# Antibody Fv variants against an Odoribacteraceae DUF4625 protein

The target is a DUF4625 domain-containing protein from Odoribacteraceae, possibly a single domain of it. The site centres on a short helix that mixes charged and hydrophobic side chains, together with a neighbouring strand and loops.

Target sequence: MKQIYLLLFGVLFFVGCHDTKIGYLKTENASYGIDSLIIRKELDMTNVDDKNRVEKEIPWLTDNIQGVLGTAPIRYKLSGVKAPSVEAETIFLKEFKVRGGGRMELPLYTELPVGRYVVSLYLSNEDYSAVLTDVYTFIVKEK

Starting Fv: VH: QVQLVQSGAEVKKPGASVKVSCKASGYTFTDYAMHWVRQAPGQGLEWMGYISPNVGLTKYNEKFRGKATMTSDTSASTAYMELSSLRSDDTAVYYCARFPTPADPRAYWGQGTTVTVSS VL: DIVMTQSPSTLSASVGDRVTITCKASQDINKKLAWYQQKPGKAPKLLISDATSLQSGVPSRFSGSGSGTEFTLTISSLQPDDFATYFCQQLLSYPVTFGQGTKLEIK

This is the structural model for those sequences.
Amino acid sequence: MKQIYLLLFGVLFFVGCHDTKIGYLKTENASYGIDSLIIRKELDMTNVDDKNRVEKEIPWLTDNIQGVLGTAPIRYKLSGVKAPSVEAETIFLKEFKVRGGGRMELPLYTELPVGRYVVSLYLSNEDYSAVLTDVYTFIVKEK
Amino acid sequence: QVQLVQSGAEVKKPGASVKVSCKASGYTFTDYAMHWVRQAPGQGLEWMGYISPNVGLTKYNEKFRGKATMTSDTSASTAYMELSSLRSDDTAVYYCARFPTPADPRAYWGQGTTVTVSS
Amino acid sequence: DIVMTQSPSTLSASVGDRVTITCKASQDINKKLAWYQQKPGKAPKLLISDATSLQSGVPSRFSGSGSGTEFTLTISSLQPDDFATYFCQQLLSYPVTFGQGTKLEIK
């Protein structure tokens, strides 16, 4: 009974302080380190890395983003992309995925046209959000 | 086989809102952004914006920012466009559309939804 | 914003005529241009993508040409079914923009 009342009182207290933000989100030092990835549409099977990617069906993956500090969980979403064309952006929006930790993924056999795809991310937790503008570039090449 | 089927015509008074639906079939709904295009009576085509069901991103023509709200329901393969604070000059046909890409050069348009705003 | 300017706004022609509709872009759009046909009360129908690529099921009398800033749609021998309004659409950058339209009327 007492512990139930303490839980109910705690819940009511937080409801009454709902406008007060809890936790934090700091992104001023956010970086992937190397902020680009070259994606080659035509892979060279004599290159050991390309052969491994094809045989193991490894998609194009980034590292996790570094320098994001905040109250978990932190959700990562696409905030925007600068693509070579409207049509290229459409394909990017179809293929792009981002996971917890900011790891981004594009398919092994991407349909993206050749060009540069500059990514912005929206980060959020319960009470905070931030946009990382132009934080990463995918460079799609034929070979 | 790809079809975009829109909700029926609406007659509204100034100040009301309207929500137009666009149900997609014959393709994977999350694979393509859904665009909305307006055509006022006797006028040309005006791009309003898109929603990407895959990533939940919207992009608006600045002319319609704050006027139009684009959403989607992936479980129903349906996109929505809501117009708020309707005025008489919002009277138009509203289309949903899937635009061509290099990977798939085809286009698909809904049949259009006529929204009439009159006092 | 990329402005698409079509000419002429209205074109009167007879069955069998060769007609040309032009579309000018306010900046270089490479070949990122589509042509549509629209009949009254109907949705636009895609004829040509990427400036020159004819869509499946579109009659071969339709052709597109151009790149950069100037594009043309040509109908080599006009048929009764071709009387409609024609629009160009640029797909290089947002906002997506359309030409104002060319109404093709029977003379």
């Amino acid at each position: 009974m007492k512990q139930i009342y303490l839980l109910l009182f705690g819940v009511l207290f937080f409801v009454g302080c709902h406008d007060t933000k809890i936790g934090y989100l700091k992104t001023e030092n956010a970086s992937y380190g190397i902020d680009s990835l070259i994606i080659r549409k035509e892979l060279d099977m004599t290159n050991v890395d390309d052969k491994n990617r094809v045989e193991k069906e490894i998609p194009w993956l980034t590292d996790n983003i570094q320098g994001v500090l905040g109250t978990a969980p932190i959700r990562y979403k696409l905030s925007g992309v600068k693509a070579p064309s409207v049509e290229a952006e459409t394909i990017f929006l179809k293929e792009f995925k981002v996971r917890g930790g900011g790891r981004m993924e594009l398919p092994l056999y991407t349909e993206l046209p050749v060009g540069r795809y500059v990514v912005s991310l929206y980060l959020s937790n319960e009470d905070y959000s931030a946009v990382l503008t132009d934080v990463y570039t995918f460079i799609v090449k034929e070979k | 086989q790809v079809q975009l089927v829109q909700s029926g015509a609406e007659v509204k008074k100034p100040g009301a809102s309207v929500k137009v639906s666009c149900k997609a079939s014959g393709y994977t709904f999350t694979d393509y952004a859904m665009h909305w295009v307006r055509q006022a009576p006797g006028q040309g085509l005006e791009w309003m914006g898109y929603i990407s069901p895959n990533v939940g991103l919207t992009k608006y023509n600045e002319k319609f920012r704050g006027k139009a709200t684009m959403t989607s329901d992936t479980s129903a393969s349906t996109a929505y466009m809501e117009l708020s604070s309707l005025r008489s000059d919002d009277t138009a046909v509203y289309y949903c559309a899937r635009f061509p890409t290099p990977a798939d050069p085809r286009a698909y348009w809904g049949q259009g939804t006529t929204v009439t705003v009159s006092s | 914003d990329i402005v698409m300017t079509q000419s002429p706004s209205t074109l009167s022609a007879s069955v069998g005529d060769r007609v040309t509709i032009t579309c000018k872009a306010s900046q270089d759009i490479n070949k990122k241009l589509a042509w549509y046909q629209q009949k009254p009360g109907k949705a636009p129908k895609l004829l040509i993508s990427d400036a020159t690529s004819l869509q499946s099921g579109v009659p071969s009398r339709f052709s597109g040409s151009g790149s950069g800033t100037e594009f043309t749609l040509t109908i080599s021998s006009l048929q009764p079914d071709d009387f409609a309004t024609y629009f160009c659409q640029q797909l290089l950058s947002y906002p997506v923009t359309f030409g104002q339209g060319t109404k093709l009327e029977i003379k």

Binder residues are labelled VH or VL, and numbering is sequential along each chain rather than by an antibody scheme. Nothing here is measured; every structure and effect is predicted.

In the starting model, the VL loops meet the beginning of the helix at target V86 and E87. VH CDR-H3 lies over target E87, T90 and I91, while CDR-H1 and CDR-H2 cover target E89, L93 and K94. Each candidate makes one change to the parent, the best design so far, and is compared with it.

## VH N54Q

VH N54Q is predicted to render the Fv far less potent at binding the target. In the parent, this CDR-H2 asparagine hydrogen bonds to the backbone of target L93, K94 and F96, where the helix ends. Glutamine keeps the amide but adds a methylene, which may carry it past those fixed partners. The candidate cannot be placed reliably, so its contacts are unknown, and it is dropped.

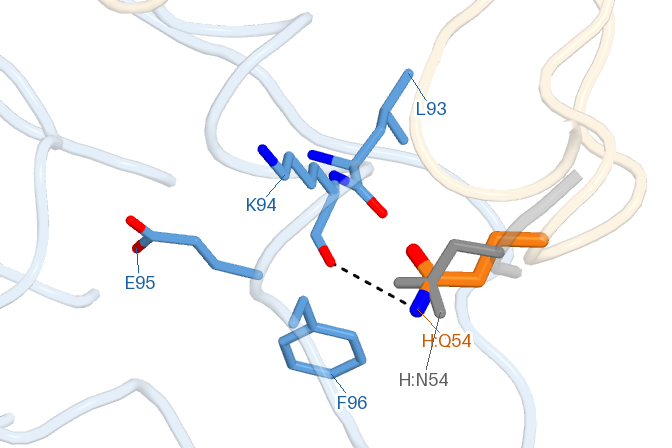
VH N54Q beside target L93, K94, E95 and F96, with the old side chain in gray, the new one in orange and target residues in blue. These views use one predicted model apiece and draw its polar contacts as dashes; some don't hold up in repeat predictions, and the text doesn't count them.

## VL Y94K

With VL Y94K, predicted binding deteriorates versus the parent. The CDR-L3 tyrosine rests against target V86 and E89. Lysine could in principle pair with the glutamate, but the model settles on no dependable arrangement. A flexible, charged chain is probably a poor substitute for the broad ring, and tyrosine stays.

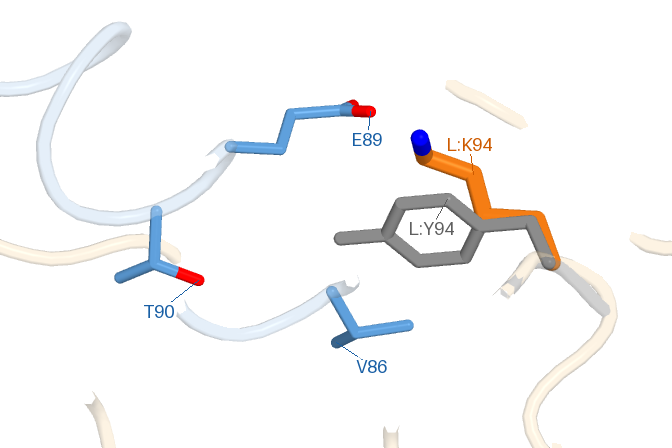
VL Y94K laid onto the parent's pose, near target V86, E89 and T90.

## VH N54Y

Adding VH N54Y to the binder should make binding much weaker. Tyrosine replaces the compact amide that bonds to the backbone of target L93, K94 and F96, and its own position is uncertain. Its hydroxyl can hydrogen bond, but at the tip of a rigid ring it is unlikely to reach the same atoms. The parent is unchanged.

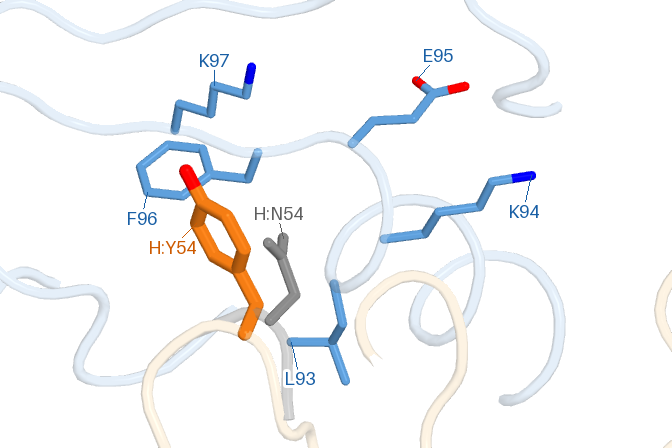
VH N54Y superimposed on the parent's pose, with target L93 through K97.

## VH P102H

VH P102H makes the Fv a far more potent binder in the model. The CDR-H3 proline lies against target E87 and I91. Histidine trades that packing for a hydrogen bond from its own backbone to target E87, and VL L91 also loses contact with that glutamate.

Proline has no backbone NH and restricts the shape of a loop, so replacing it plausibly supplies a donor and lets CDR-H3 settle differently. How much the imidazole itself contributes is unclear. This candidate becomes the parent.

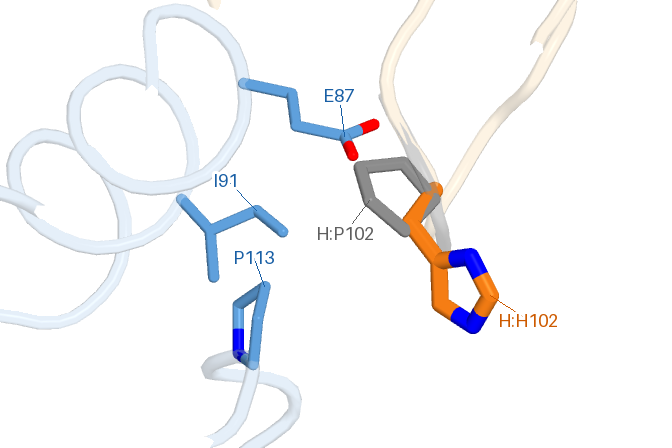
VH P102H with target E87, I91 and P113.

## VH Y32P

Computed binding falls below the parent's with VH Y32P. The CDR-H1 tyrosine only grazes target T90, and proline makes no consistent contact with the target. So small a loss hardly explains the result. Proline may instead distort the loop next to VH D31, which touches target K94. The change is not kept.

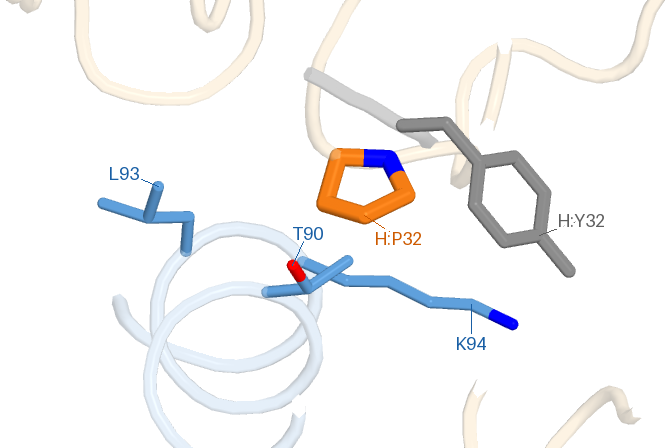
VH Y32P near target T90, L93 and K94.

## VH N54G

VH N54G is expected to weaken binding greatly. In the current parent, the asparagine hydrogen bonds to the backbone of target L93 and K94. Glycine has no side chain to do this, and no trustworthy pose emerges. Since removing bulk also hurts, crowding alone seems unlikely to account for this position's sensitivity. Asparagine is retained.

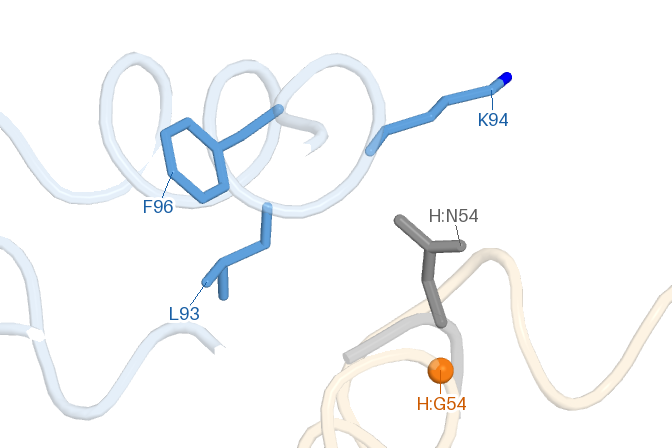
VH N54G beside target L93, K94 and F96.

## VL Y94P

VL Y94P leaves the binder with much lower predicted potency. Proline still meets target V86 but lacks the tyrosine's contact with target E89. Its small ring appears unable to span both residues, and it may also constrain CDR-L3, whose backbone bonds to target V86. The parent stands.

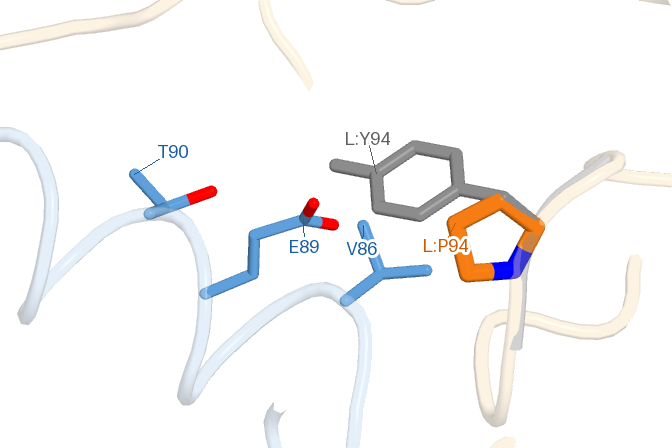
VL Y94P with target V86, E89 and T90.

## VH N54H

With VH N54H, modelled binding deteriorates sharply. The asparagine bonds to the main chain of target L93 and K94, whereas the histidine cannot be positioned with confidence. Imidazole offers both a donor and an acceptor, which suggests that polarity is insufficient without the amide's size and geometry. The candidate is set aside.

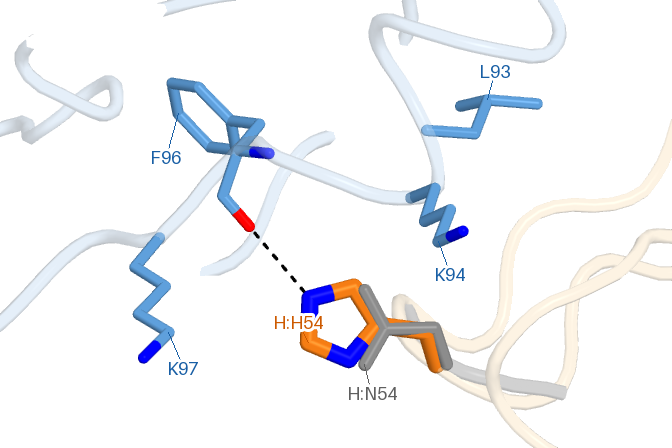
VH N54H near target L93, K94, F96 and K97.

## VH S52R

Introducing VH S52R should make binding far weaker. The small CDR-H2 serine sits against target L93, and the arginine's contacts are unresolved because the pose is uncertain. A long, charged side chain probably has no room where the loop approaches this leucine, even with acidic target E89 nearby. Serine stays.

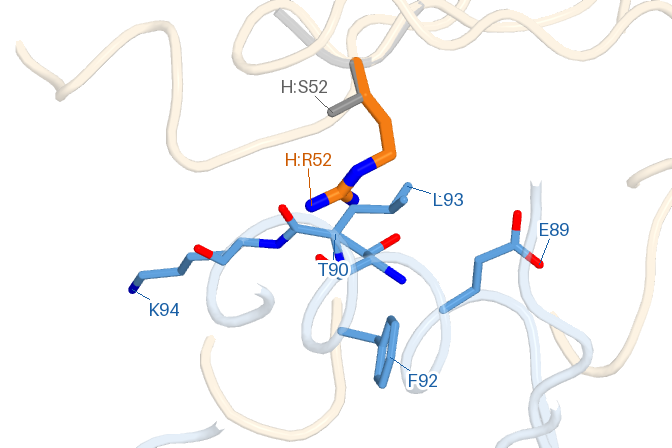
VH S52R laid onto the parent's pose, with target E89, T90, F92, L93 and K94.

## VH A103I

VH A103I is predicted to render the Fv far more potent at binding the target. Alanine at this CDR-H3 position scarcely reaches target I91 and E111, while isoleucine packs against both. The larger, branched side chain likely fills space beside the target isoleucine and the nonpolar stem of the glutamate.

Other contacts shift too. VH H102 gains hydrogen bonds to the side chain and backbone of target E111, and VH D31 forms a salt bridge with target K94. VL D50 no longer sits close to the like charge of target E87. The benefit may therefore come from better seating of the whole Fv as well as local packing. The new parent carries VH P102H + VH A103I.

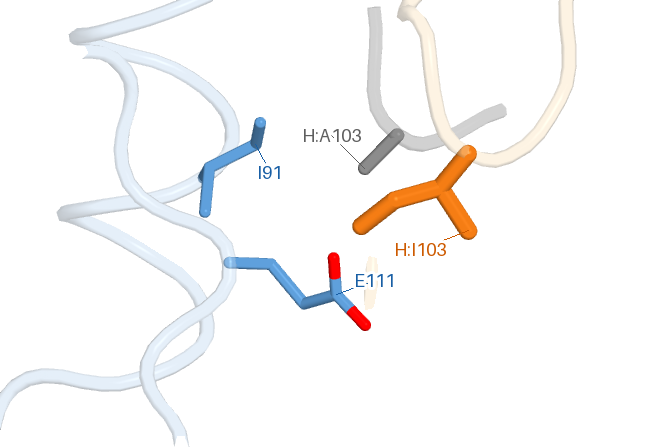
VH A103I with target I91 and E111.

## VH D31Q

Predicted binding drops steeply from the parent's with VH D31Q. Glutamine in CDR-H1 still touches target K94 but, being neutral, cannot keep the aspartate's salt bridge. VH H102 loses its packing on target E111 and its hydrogen bond to that side chain, and VL D50 is again near target E87.

VH N54 gains a bond to the backbone of target F96 and VH V55 meets target L78, but these apparently do not compensate. Aspartate is kept.

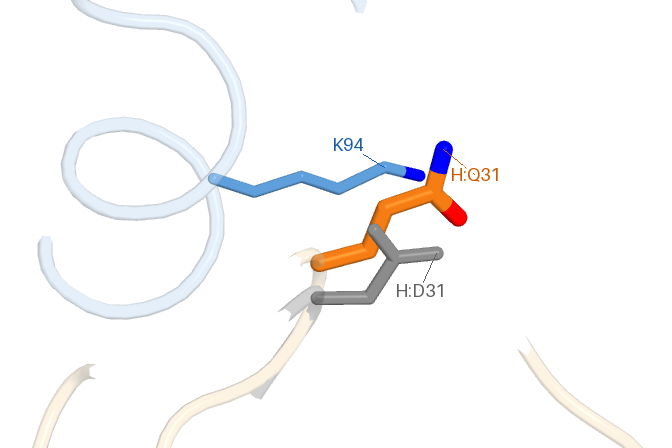
VH D31Q beside target K94.

## VL Y94G

VL Y94G is expected to loosen binding considerably. Where tyrosine covers target V86 and E89, glycine only brushes the valine. Across the interface, VH H102 loses packing and a hydrogen bond at target E111, which suggests that the ring also helps orient the Fv. The change is discarded.

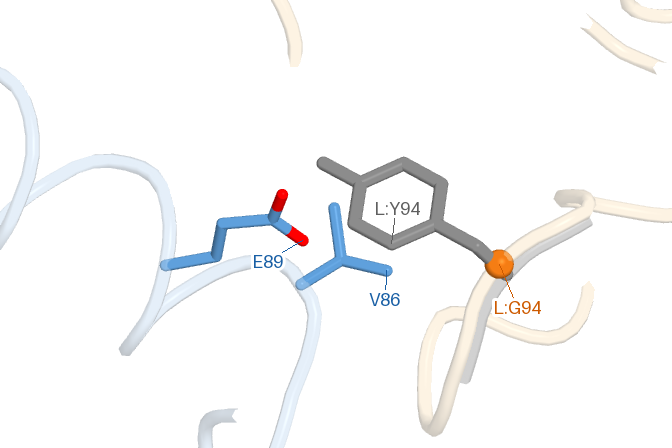
VL Y94G with target V86 and E89.

## VL L92W

VL L92W makes the binder much less potent in the prediction. Tryptophan preserves this CDR-L3 position's main-chain hydrogen bond with the backbone of target V86 and adds contact with target S85. However, VH D31 loses its salt bridge to target K94, VH H102 loses its hydrogen bonds to target E111, and VL D50 approaches target E87. The bulky indole may shift the Fv, gaining local contact at the expense of polar pairings elsewhere. Leucine stays.

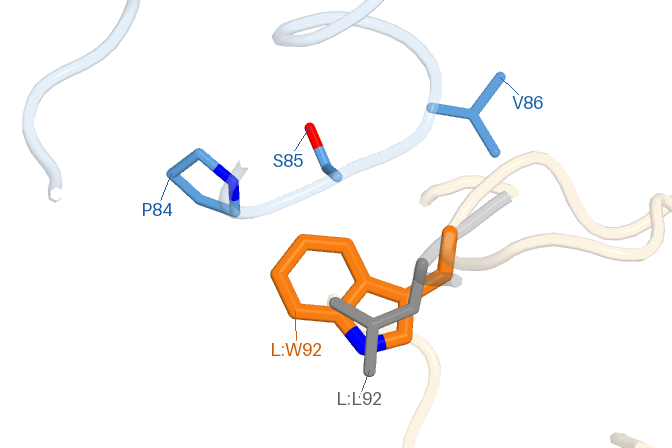
VL L92W near target P84, S85 and V86.

## VH K59F

With VH K59F, computed binding deteriorates greatly versus the parent. The CDR-H2 lysine forms a salt bridge with target E89, which phenylalanine cannot do. No reliable pose is available, but a likely cost is leaving the glutamate beside a nonpolar ring without its countercharge. Lysine is retained.

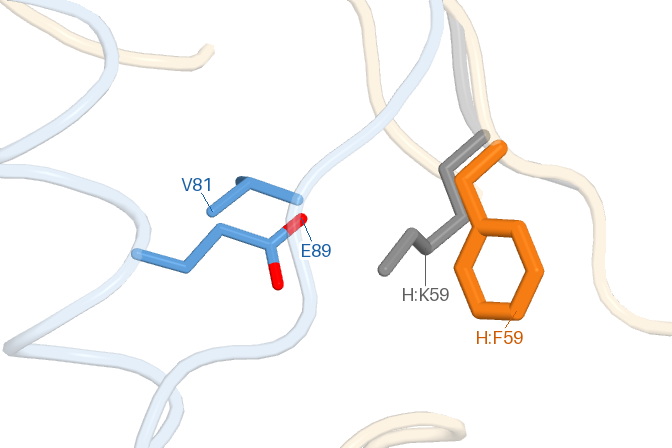
VH K59F superimposed on the parent's pose, with target V81 and E89.

## VL Y94L

Adding VL Y94L should make binding much weaker in the model. Leucine maintains the tyrosine's contact with target V86 but not with target E89, and VH H102 again loses packing and a hydrogen bond at target E111. Hydrophobicity alone seems not to replace the ring's reach and flat face. The parent is unchanged.

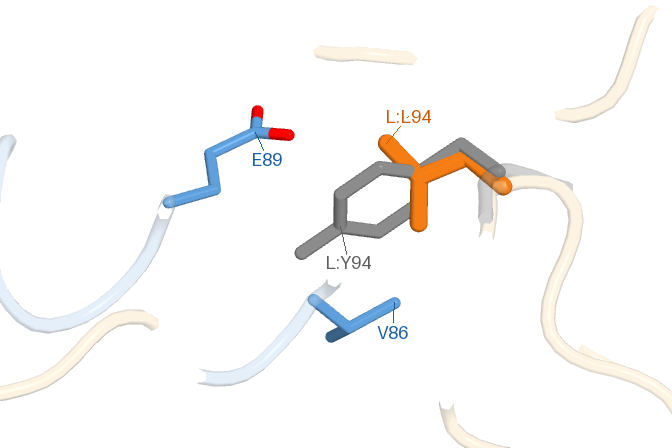
VL Y94L beside target V86 and E89.

## VH P102H + VH A103I

The best design overall carries VH P102H + VH A103I, adjacent changes in CDR-H3. It is predicted to bind far better than the starting Fv, and its interface is modelled with confidence.

Final Fv: VH: QVQLVQSGAEVKKPGASVKVSCKASGYTFTDYAMHWVRQAPGQGLEWMGYISPNVGLTKYNEKFRGKATMTSDTSASTAYMELSSLRSDDTAVYYCARFPTHIDPRAYWGQGTTVTVSS VL: DIVMTQSPSTLSASVGDRVTITCKASQDINKKLAWYQQKPGKAPKLLISDATSLQSGVPSRFSGSGSGTEFTLTISSLQPDDFATYFCQQLLSYPVTFGQGTKLEIK

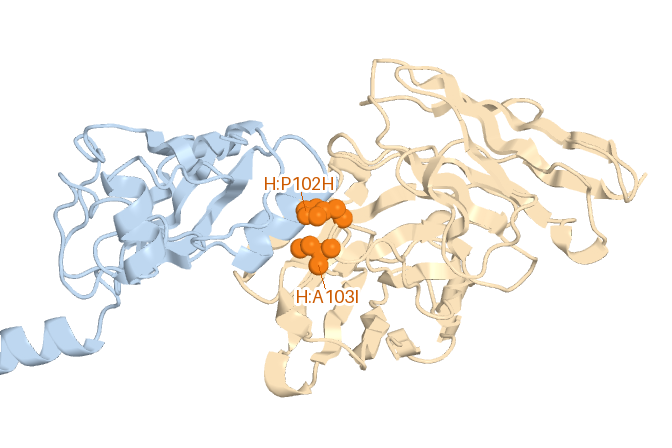
The whole complex, with the target in pale blue, the binder in pale orange and the side chains of VH P102H + VH A103I as orange spheres.

## What the target wants from a binder

In CDR-H3, the predictions favor a backbone NH at VH 102 to bond with target E87, and histidine there also engages target E111 once isoleucine is beside it. At VH 103 they favor that branched hydrophobic side chain, large enough to pack against target I91 and E111.

Along the helix, they favor complementary charges: VH D31 opposite target K94 and VH K59 opposite target E89. Asparagine at VH 54 suits the target backbone at the helix end, and tyrosine at VL 94 spans target V86 and E89; each outranks every replacement tried. The final model also pairs VL K32 with target E87, VH Y50 with target E89, and the backbones of VL L91 and L92 with target V86, though no candidate isolates these interactions.

The predictions disfavor a long, charged residue at VH 52, a bulky aromatic at VL 92, proline at VH 32, and loss of charge at VH 31 or VH 59. They favor added bulk where it improves packing while preserving the polar contacts across the rest of the site.